Designing a minibinder against a Trypanosoma membrane protein

The target is a membrane protein from Trypanosoma, possibly a single domain of it.

Target sequence: MPTEKNPLLTAAASSGLIGVVAGAFGVHYLRDRLTAAKLSSWTSAVQFNLIHSAAQLAVIALLNREDPQTPAAKHLNRASQLMLTGTVLFSGSIYALCLGVLPKVMGPLTPIGGISLMLGWISAALAGL

Starting binder sequence: DKKIIVLIATIGFFYTFNKMYNVLIAFLDDDDDDDDDDDDDDKKFVKFMLKLMDKLEKIQIKILKKILK

Predicted complex (target, then binder):
Amino acid sequence: MPTEKNPLLTAAASSGLIGVVAGAFGVHYLRDRLTAAKLSSWTSAVQFNLIHSAAQLAVIALLNREDPQTPAAKHLNRASQLMLTGTVLFSGSIYALCLGVLPKVMGPLTPIGGISLMLGWISAALAGL
Amino acid sequence: DKKIIVLIATIGFFYTFNKMYNVLIAFLDDDDDDDDDDDDDDKKFVKFMLKLMDKLEKIQIKILKKILK
């Protein structure tokens, strides 16, 4: 059955693209311009970005197979949104911190993003009950 | 297949949990002297986040245990 346009799918794919671009940017441009500590943080942000973008795509694929009226579909939809939000907050804030952008605002966003990611994984697990 | 979803989600949860735990613990172990009032508020925020993570861990483990029975 063909799926309708799904903004969650577009967002997950865009998030993955950003992660790949950020990874290339880190290796080819930032390696000589960041301290070792900041480059390590950038690399971790890229890893989280890519892993959770792949997780988002997997969750959306499972959602597309579910009857929309089931509790599992509700849990999977929530998991996709929480993982997207968490990816933006966690990896986005670290990218900004490494570049020196708004450090007082971005610092607290990292752990908030991590909580959102953990809630996303919990929601995905609930879909398996 | 539903057990596989829970197992993968448990792995993803603990991957995220371990990274977050290490970051937050490293922040609390930093003993730089600082006369800024924000230092106490930052440590209170981090400790709150660690407590929240502990509650989330218990929830994830409970879900995992349900599929193992």

All structures and effects on binding described here are computer predictions, not measurements.

Round 1 tests G12I + L56F. In the binder's first helix, Gly12 makes a backbone hydrogen bond to the target's Trp121, while Leu56 in its second helix rests against the target's Ile115, Leu119 and Ile122. The pair is predicted to destabilize the complex greatly, and no reliable binding arrangement emerges. Both substitutions add bulk, so crowding at either site is plausible.

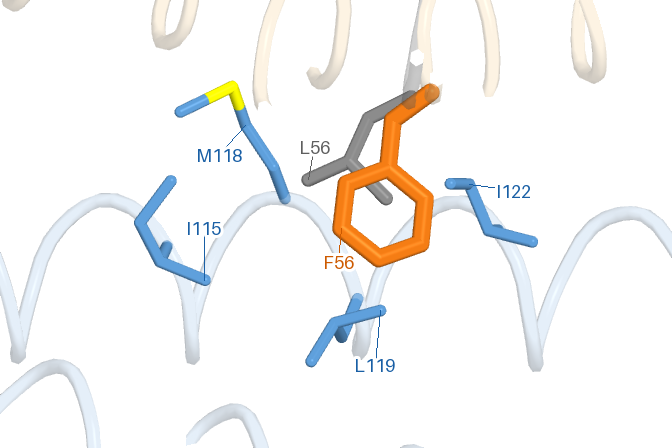
L56F, laid onto the parent's pose beside the target's Ile115, Met118, Leu119 and Ile122, with the old side chain in gray, the new one in orange and target residues in blue. Throughout, dashed lines are the polar contacts of just the one model drawn; the text goes by what most predictions agree on, which may be fewer bonds.

Round 2 makes K2L + M49I. The binder's Lys2 touches the target's Gly128, and its Met49 touches the target's Pro111, Ile112 and Ile115. Predicted affinity is about the same, and the parent sequence stays. Leu2 only grazes the target, while Ile49 keeps two of methionine's partners and loses Ile112, which suggests that this contact is dispensable.

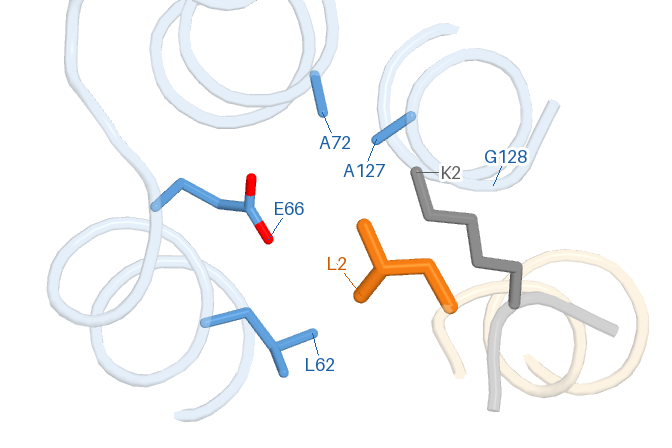
K2L with the target's Leu62, Glu66, Ala72, Ala127 and Gly128.

In round 3, G12K + L56K puts lysine at the binder positions facing the target's Trp121 and its Ile115, Leu119 and Ile122. The modelled interaction gets much weaker, with no dependable placement of the binder. Burying a charge against such nonpolar residues is costly, which could explain the loss at either position.

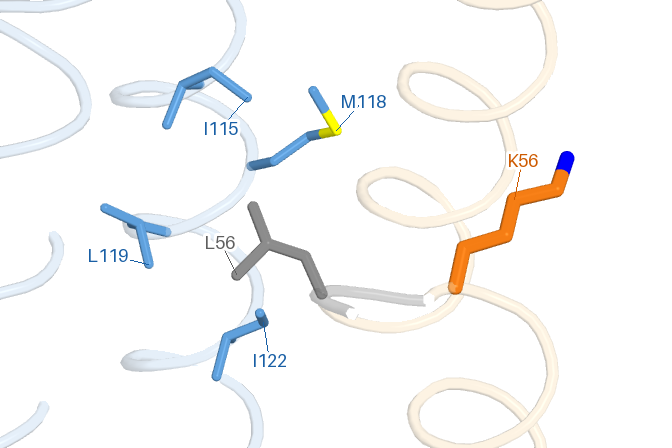
L56K, laid onto the parent's pose, with the target's Ile115, Met118, Leu119 and Ile122.

Round 4 combines Y15F + L56K. The binder's Tyr15 lies against the target's Phe48, Ile51 and His52, and Leu56 sits on the nonpolar patch around the target's Leu119. Predicted affinity decreases sharply, and the binder's position is again uncertain. Y15F removes only a hydroxyl group, so the lysine shared with round 3 is the likelier cause, although it is never tested alone.

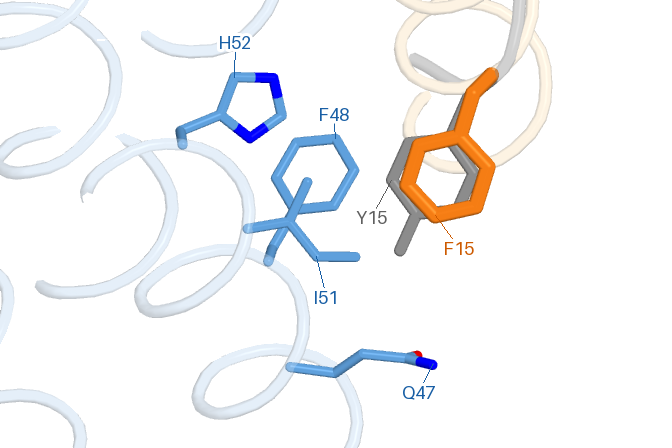
Y15F with the target's Gln47, Phe48, Ile51 and His52.

Round 5 changes both ends of the binder with K2Y + K66P. These lysines touch the target's Gly128 and Leu129, respectively. The modelled interaction is essentially unchanged, so the parent sequence is retained. Tyr2 still meets the target's Gly128, while Pro66 makes no lasting contact. Proline disrupts helices, but this close to the chain's end it probably has little to disturb.

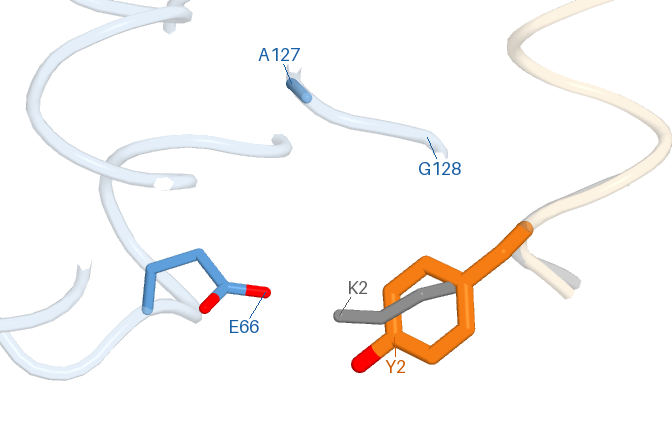
K2Y with the target's Glu66, Ala127 and Gly128.

Round 6 tries G12P + L56W, replacing the glycine bonded to the target's Trp121 and the leucine beside its Ile115, Leu119 and Ile122. Predicted affinity is far lower, and no trustworthy structure of the complex results. Proline could break the first helix, and tryptophan may be too large for the leucine's place. Because Gly12 is only ever changed together with Leu56, their effects cannot be separated.

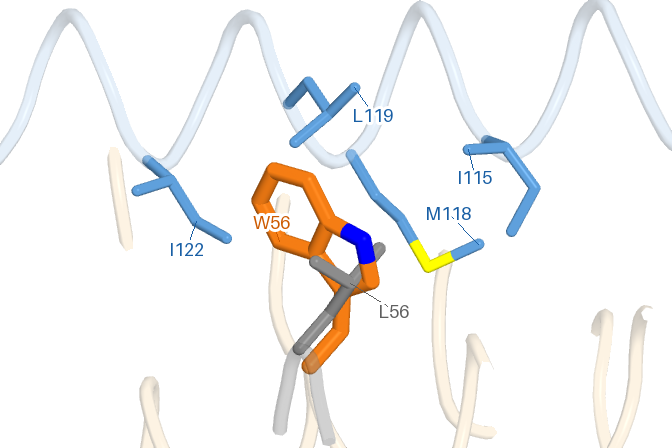
L56W, laid onto the parent's pose, with the target's Ile115, Met118, Leu119 and Ile122.

Round 7 introduces F27W + I67A. The binder's Phe27, late in the first helix, has no persistent contact with the target, and its Ile67 just brushes the target's Leu129. This pair is predicted to stabilize the complex, and both substitutions enter the parent sequence. Trp27 reaches the target's Gly107, Pro108 and Pro111, while Ala67 still only brushes Leu129. The larger ring probably helps by covering exposed glycine and proline surfaces, though its effect is not isolated.

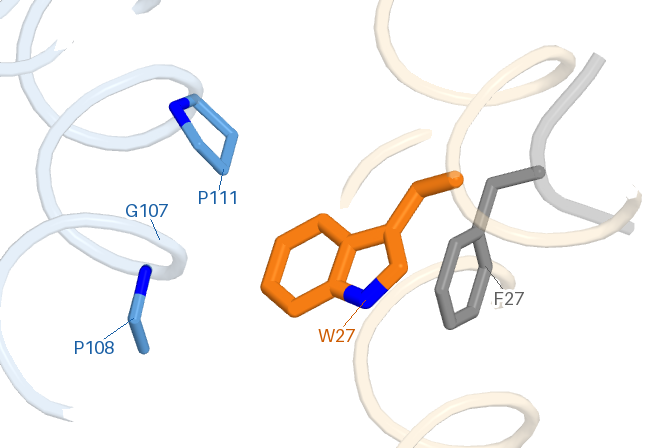
F27W with the target's Gly107, Pro108 and Pro111.

Round 8 applies F13L + F45L. The binder's Phe13 nestles against the target's Met118, Trp121 and Ile122, and its Phe45 against the target's Pro108 and Pro111. Predicted affinity decreases, and the variant is dropped. Leu13 keeps the same partners, but Leu45 no longer holds a contact. Leucine may fill the first site less well, fall short of the prolines at the second, or both.

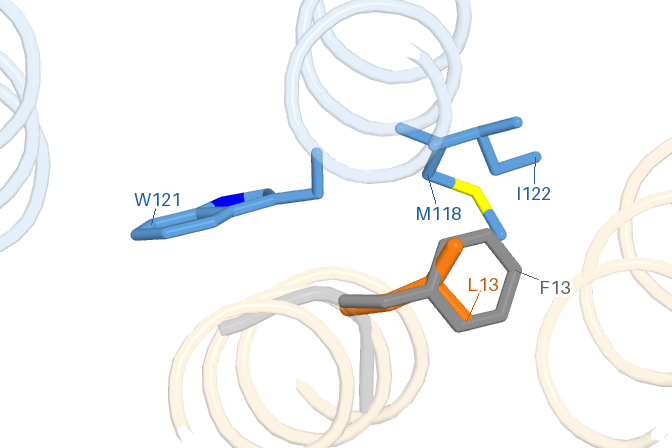
F13L with the target's Met118, Trp121 and Ile122.

Round 9 pairs A9G + F13I. The binder's Ala9 fits against the target's Trp121, Ala124 and Ala125, one helical turn from where Phe13 meets the target's Met118, Trp121 and Ile122. The modelled interaction gets far weaker. Gly9 only skims the target's Trp121, and Ile13 loses it. The hydrogen bonds from the binder's Gly12 to the target's Trp121 and from its Thr16 to the target's His52 also disappear, suggesting that this stretch of helix sits less snugly.

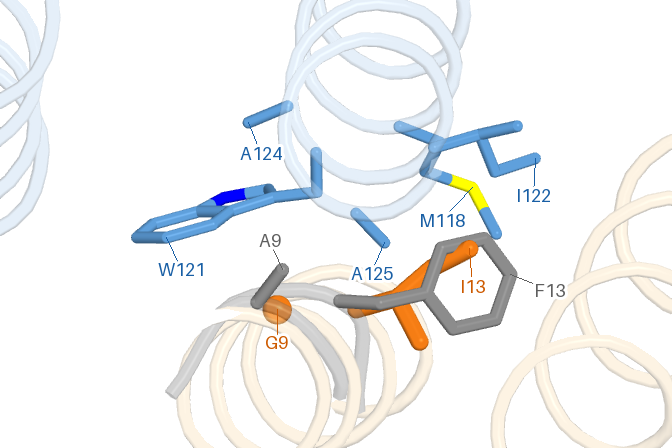
F13I and A9G with the target's Met118, Trp121, Ile122, Ala124 and Ala125.

In round 10 the substitutions are I5R + M20I. The binder's Ile5 contacts the target's Leu62 and Gly128, and its Met20 contacts the target's Pro111, Gly114, Ile115 and Met118. Predicted affinity holds about level, leaving the parent sequence in place. Arg5 keeps the target's Leu62, and Ile20 trades the target's Ile115 for Phe90. Isoleucine preserves the nonpolar character of its site, while arginine, near the edge, can probably point its charge away.

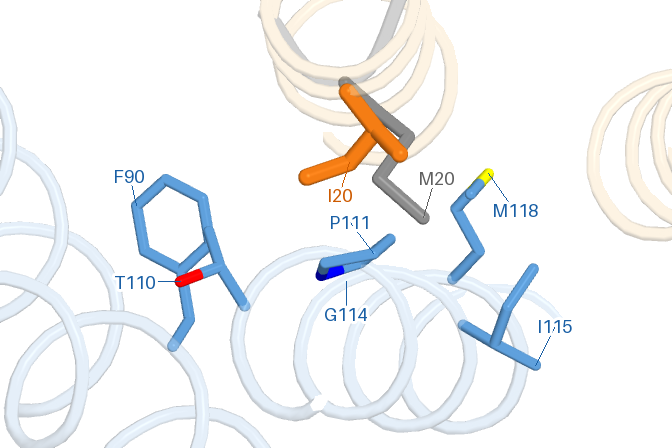
M20I with the target's Phe90, Thr110, Pro111, Gly114, Ile115 and Met118.

Round 11 tests F13D + M20R, which replaces two binder residues that both touch the target's Met118, Phe13 on the Trp121 side and Met20 on the Pro111 side. The change is predicted to destabilize the complex severely. Asp13 stays beside the target's Met118 and Trp121 but loses Ile122, and Arg20 forms no stable contact. Both charges probably suit this greasy surface poorly.

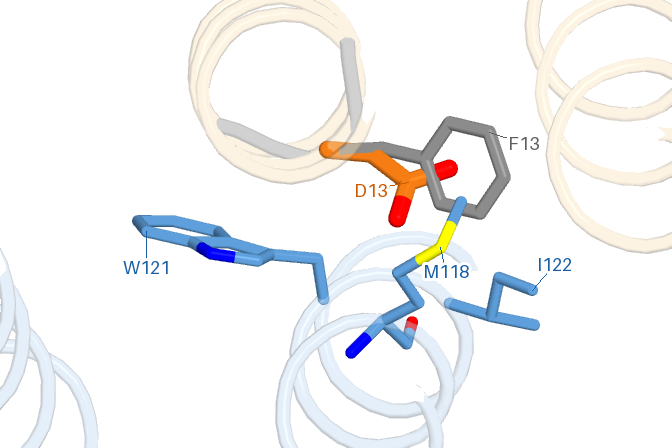
F13D with the target's Met118, Trp121 and Ile122.

Round 12 makes I8A + L52I. The binder's Ile8 has only a glancing contact with the target's Trp121, and its Leu52 leans on the target's Ile115. Predicted affinity hardly moves, and neither substitution is kept. The contacts stay the same, so the trimmed side chain probably contributed little, and one leucine-sized group seems to serve as well as another.

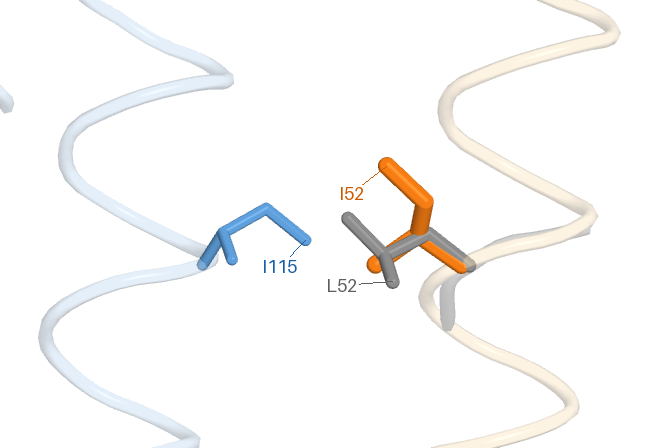
L52I with the target's Ile115.

Round 13 brings M20V + K69Q. The binder's Met20 covers the target's Pro111, Gly114, Ile115 and Met118, whereas its terminal Lys69 has no regular partner. Predicted affinity increases, and this variant becomes the parent sequence. Val20 keeps all those contacts except Ile115, and Gln69 remains free. The binder's Val23 now touches the target's Thr110, while its Phe13 loses the target's Trp121. A shorter side chain may let the helix settle closer, but the contacts do not clearly explain the gain, and Gln69 may contribute.

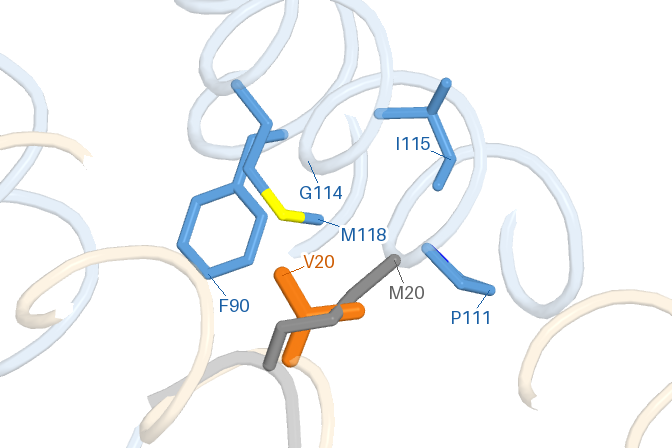
M20V with the target's Phe90, Pro111, Gly114, Ile115 and Met118.

Round 14 tries K2N + F13A. The binder's Lys2 lies by the target's Gly128, and Phe13 now rests on the target's Met118 and Ile122. Predicted affinity is lower than for the parent sequence. Asn2 keeps its contact, but Ala13 touches only the target's Trp121. Since position 2 has accepted other changes, losing the phenyl ring is the more probable cause.

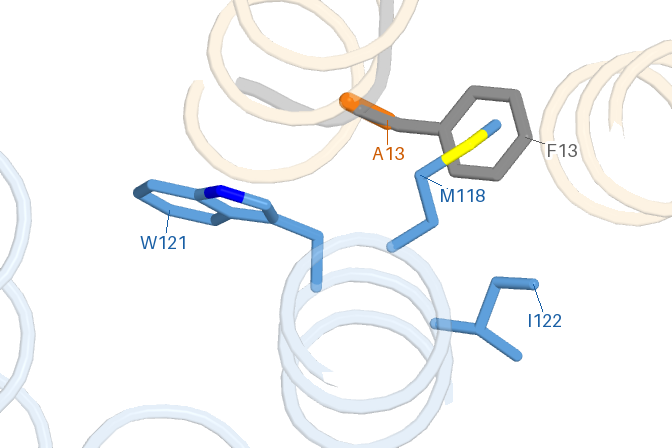
F13A with the target's Met118, Trp121 and Ile122.

Round 15 combines I5T + T16D. The binder's Ile5 touches the target's Leu62 and Gly128. Its Thr16 sits against the target's Phe48, Leu117 and Met118 and hydrogen-bonds to His52. The modelled interaction is about as strong as before, and the parent sequence stands. Thr5 makes only faint contacts. Asp16 loses the target's Met118 but hydrogen-bonds to both His52 and Trp121, and these polar partners may offset the cost of burying its charge.

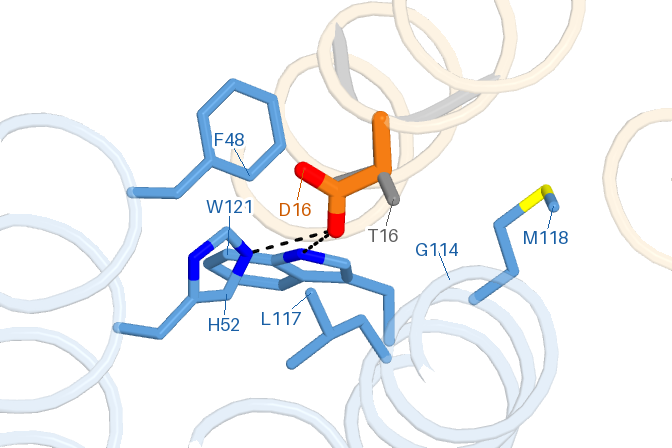
T16D with the target's Phe48, His52, Gly114, Leu117, Met118 and Trp121.

Round 16 applies A9G + K66E. The binder's Ala9 meets the target's Trp121, Ala124 and Ala125, and its Lys66 meets the target's Leu129. No appreciable change in affinity is predicted, and neither substitution is carried forward. Gly9 keeps only light contacts, while Glu66 still touches the target's Leu129. This tolerance of glycine points to F13I as the main problem in round 9, though the parent sequence has changed since then.

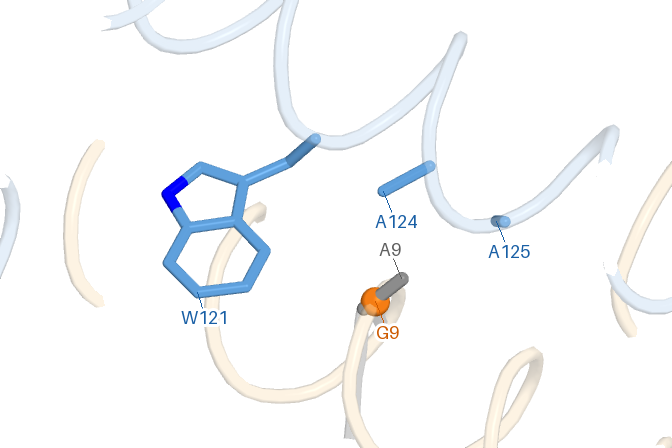
A9G with the target's Trp121, Ala124 and Ala125.

Round 17 tests F13K + V20M. The binder's Phe13 contacts the target's Met118 and Ile122, and its Val20 contacts the target's Pro111, Gly114 and Met118. The modelled interaction gets much weaker. Lys13 lies against the target's Met118, Trp121 and Ile122, Met20 adds the target's Phe90, and the binder's Gly12 loses its hydrogen bond. Methionine was already present in earlier parents, so the charge replacing the phenyl ring probably accounts for most of the loss.

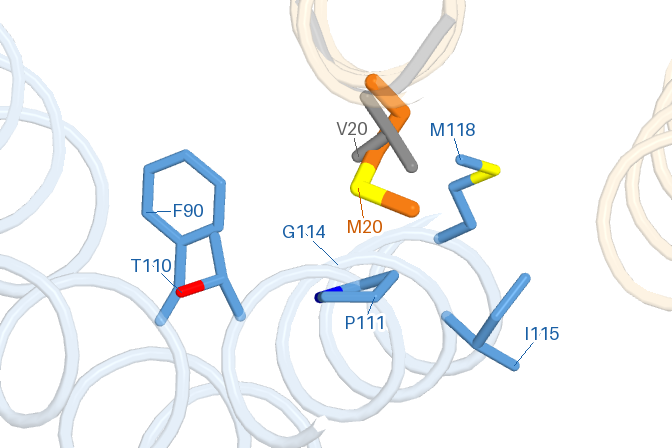
V20M with the target's Phe90, Thr110, Pro111, Gly114, Ile115 and Met118.

The best design overall comes from round 13 and carries M20V + F27W + I67A + K69Q. Its predicted affinity is higher than that of the starting binder, and its interface is modelled with confidence.

Final binder sequence: DKKIIVLIATIGFFYTFNKVYNVLIAWLDDDDDDDDDDDDDDKKFVKFMLKLMDKLEKIQIKILKKALQ

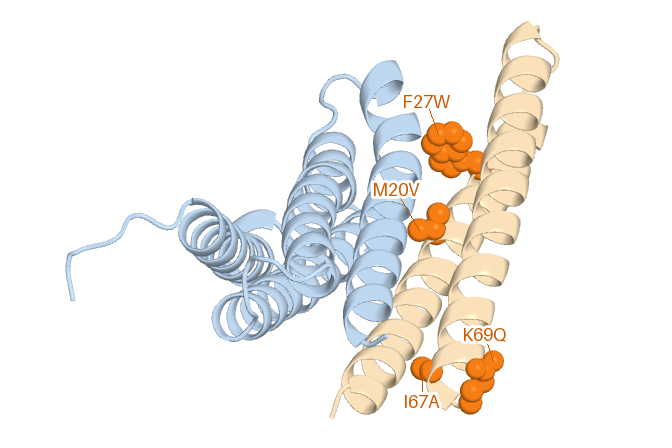
The whole final complex, with the target in pale blue, the binder in pale orange and side chains that differ from the start as orange spheres.

The predictions favor a binder whose two helices present mostly nonpolar side chains to the target's helical stretch from Gly107 to Gly128. In the binder, they most consistently favor Phe13 against the target's Met118 and Ile122, since every variant replacing it has lower predicted affinity. They also favor keeping Gly12 beside the target's Trp121 and Leu56 on its Ile115, Leu119 and Ile122, although these positions are only tested in pairs. Near the target's Pro108 and Pro111, the favored binder has a large aromatic residue at 27, a compact nonpolar one at 20 and possibly Phe45. Binder position 16 accepts threonine or aspartate, both able to hydrogen-bond to the target's His52, and positions 2, 5, 8 and 66 appear permissive. The predictions argue against charges at binder positions 12, 13, 20 and 56, extra bulk at 12 or 56, and proline in the middle of the first helix.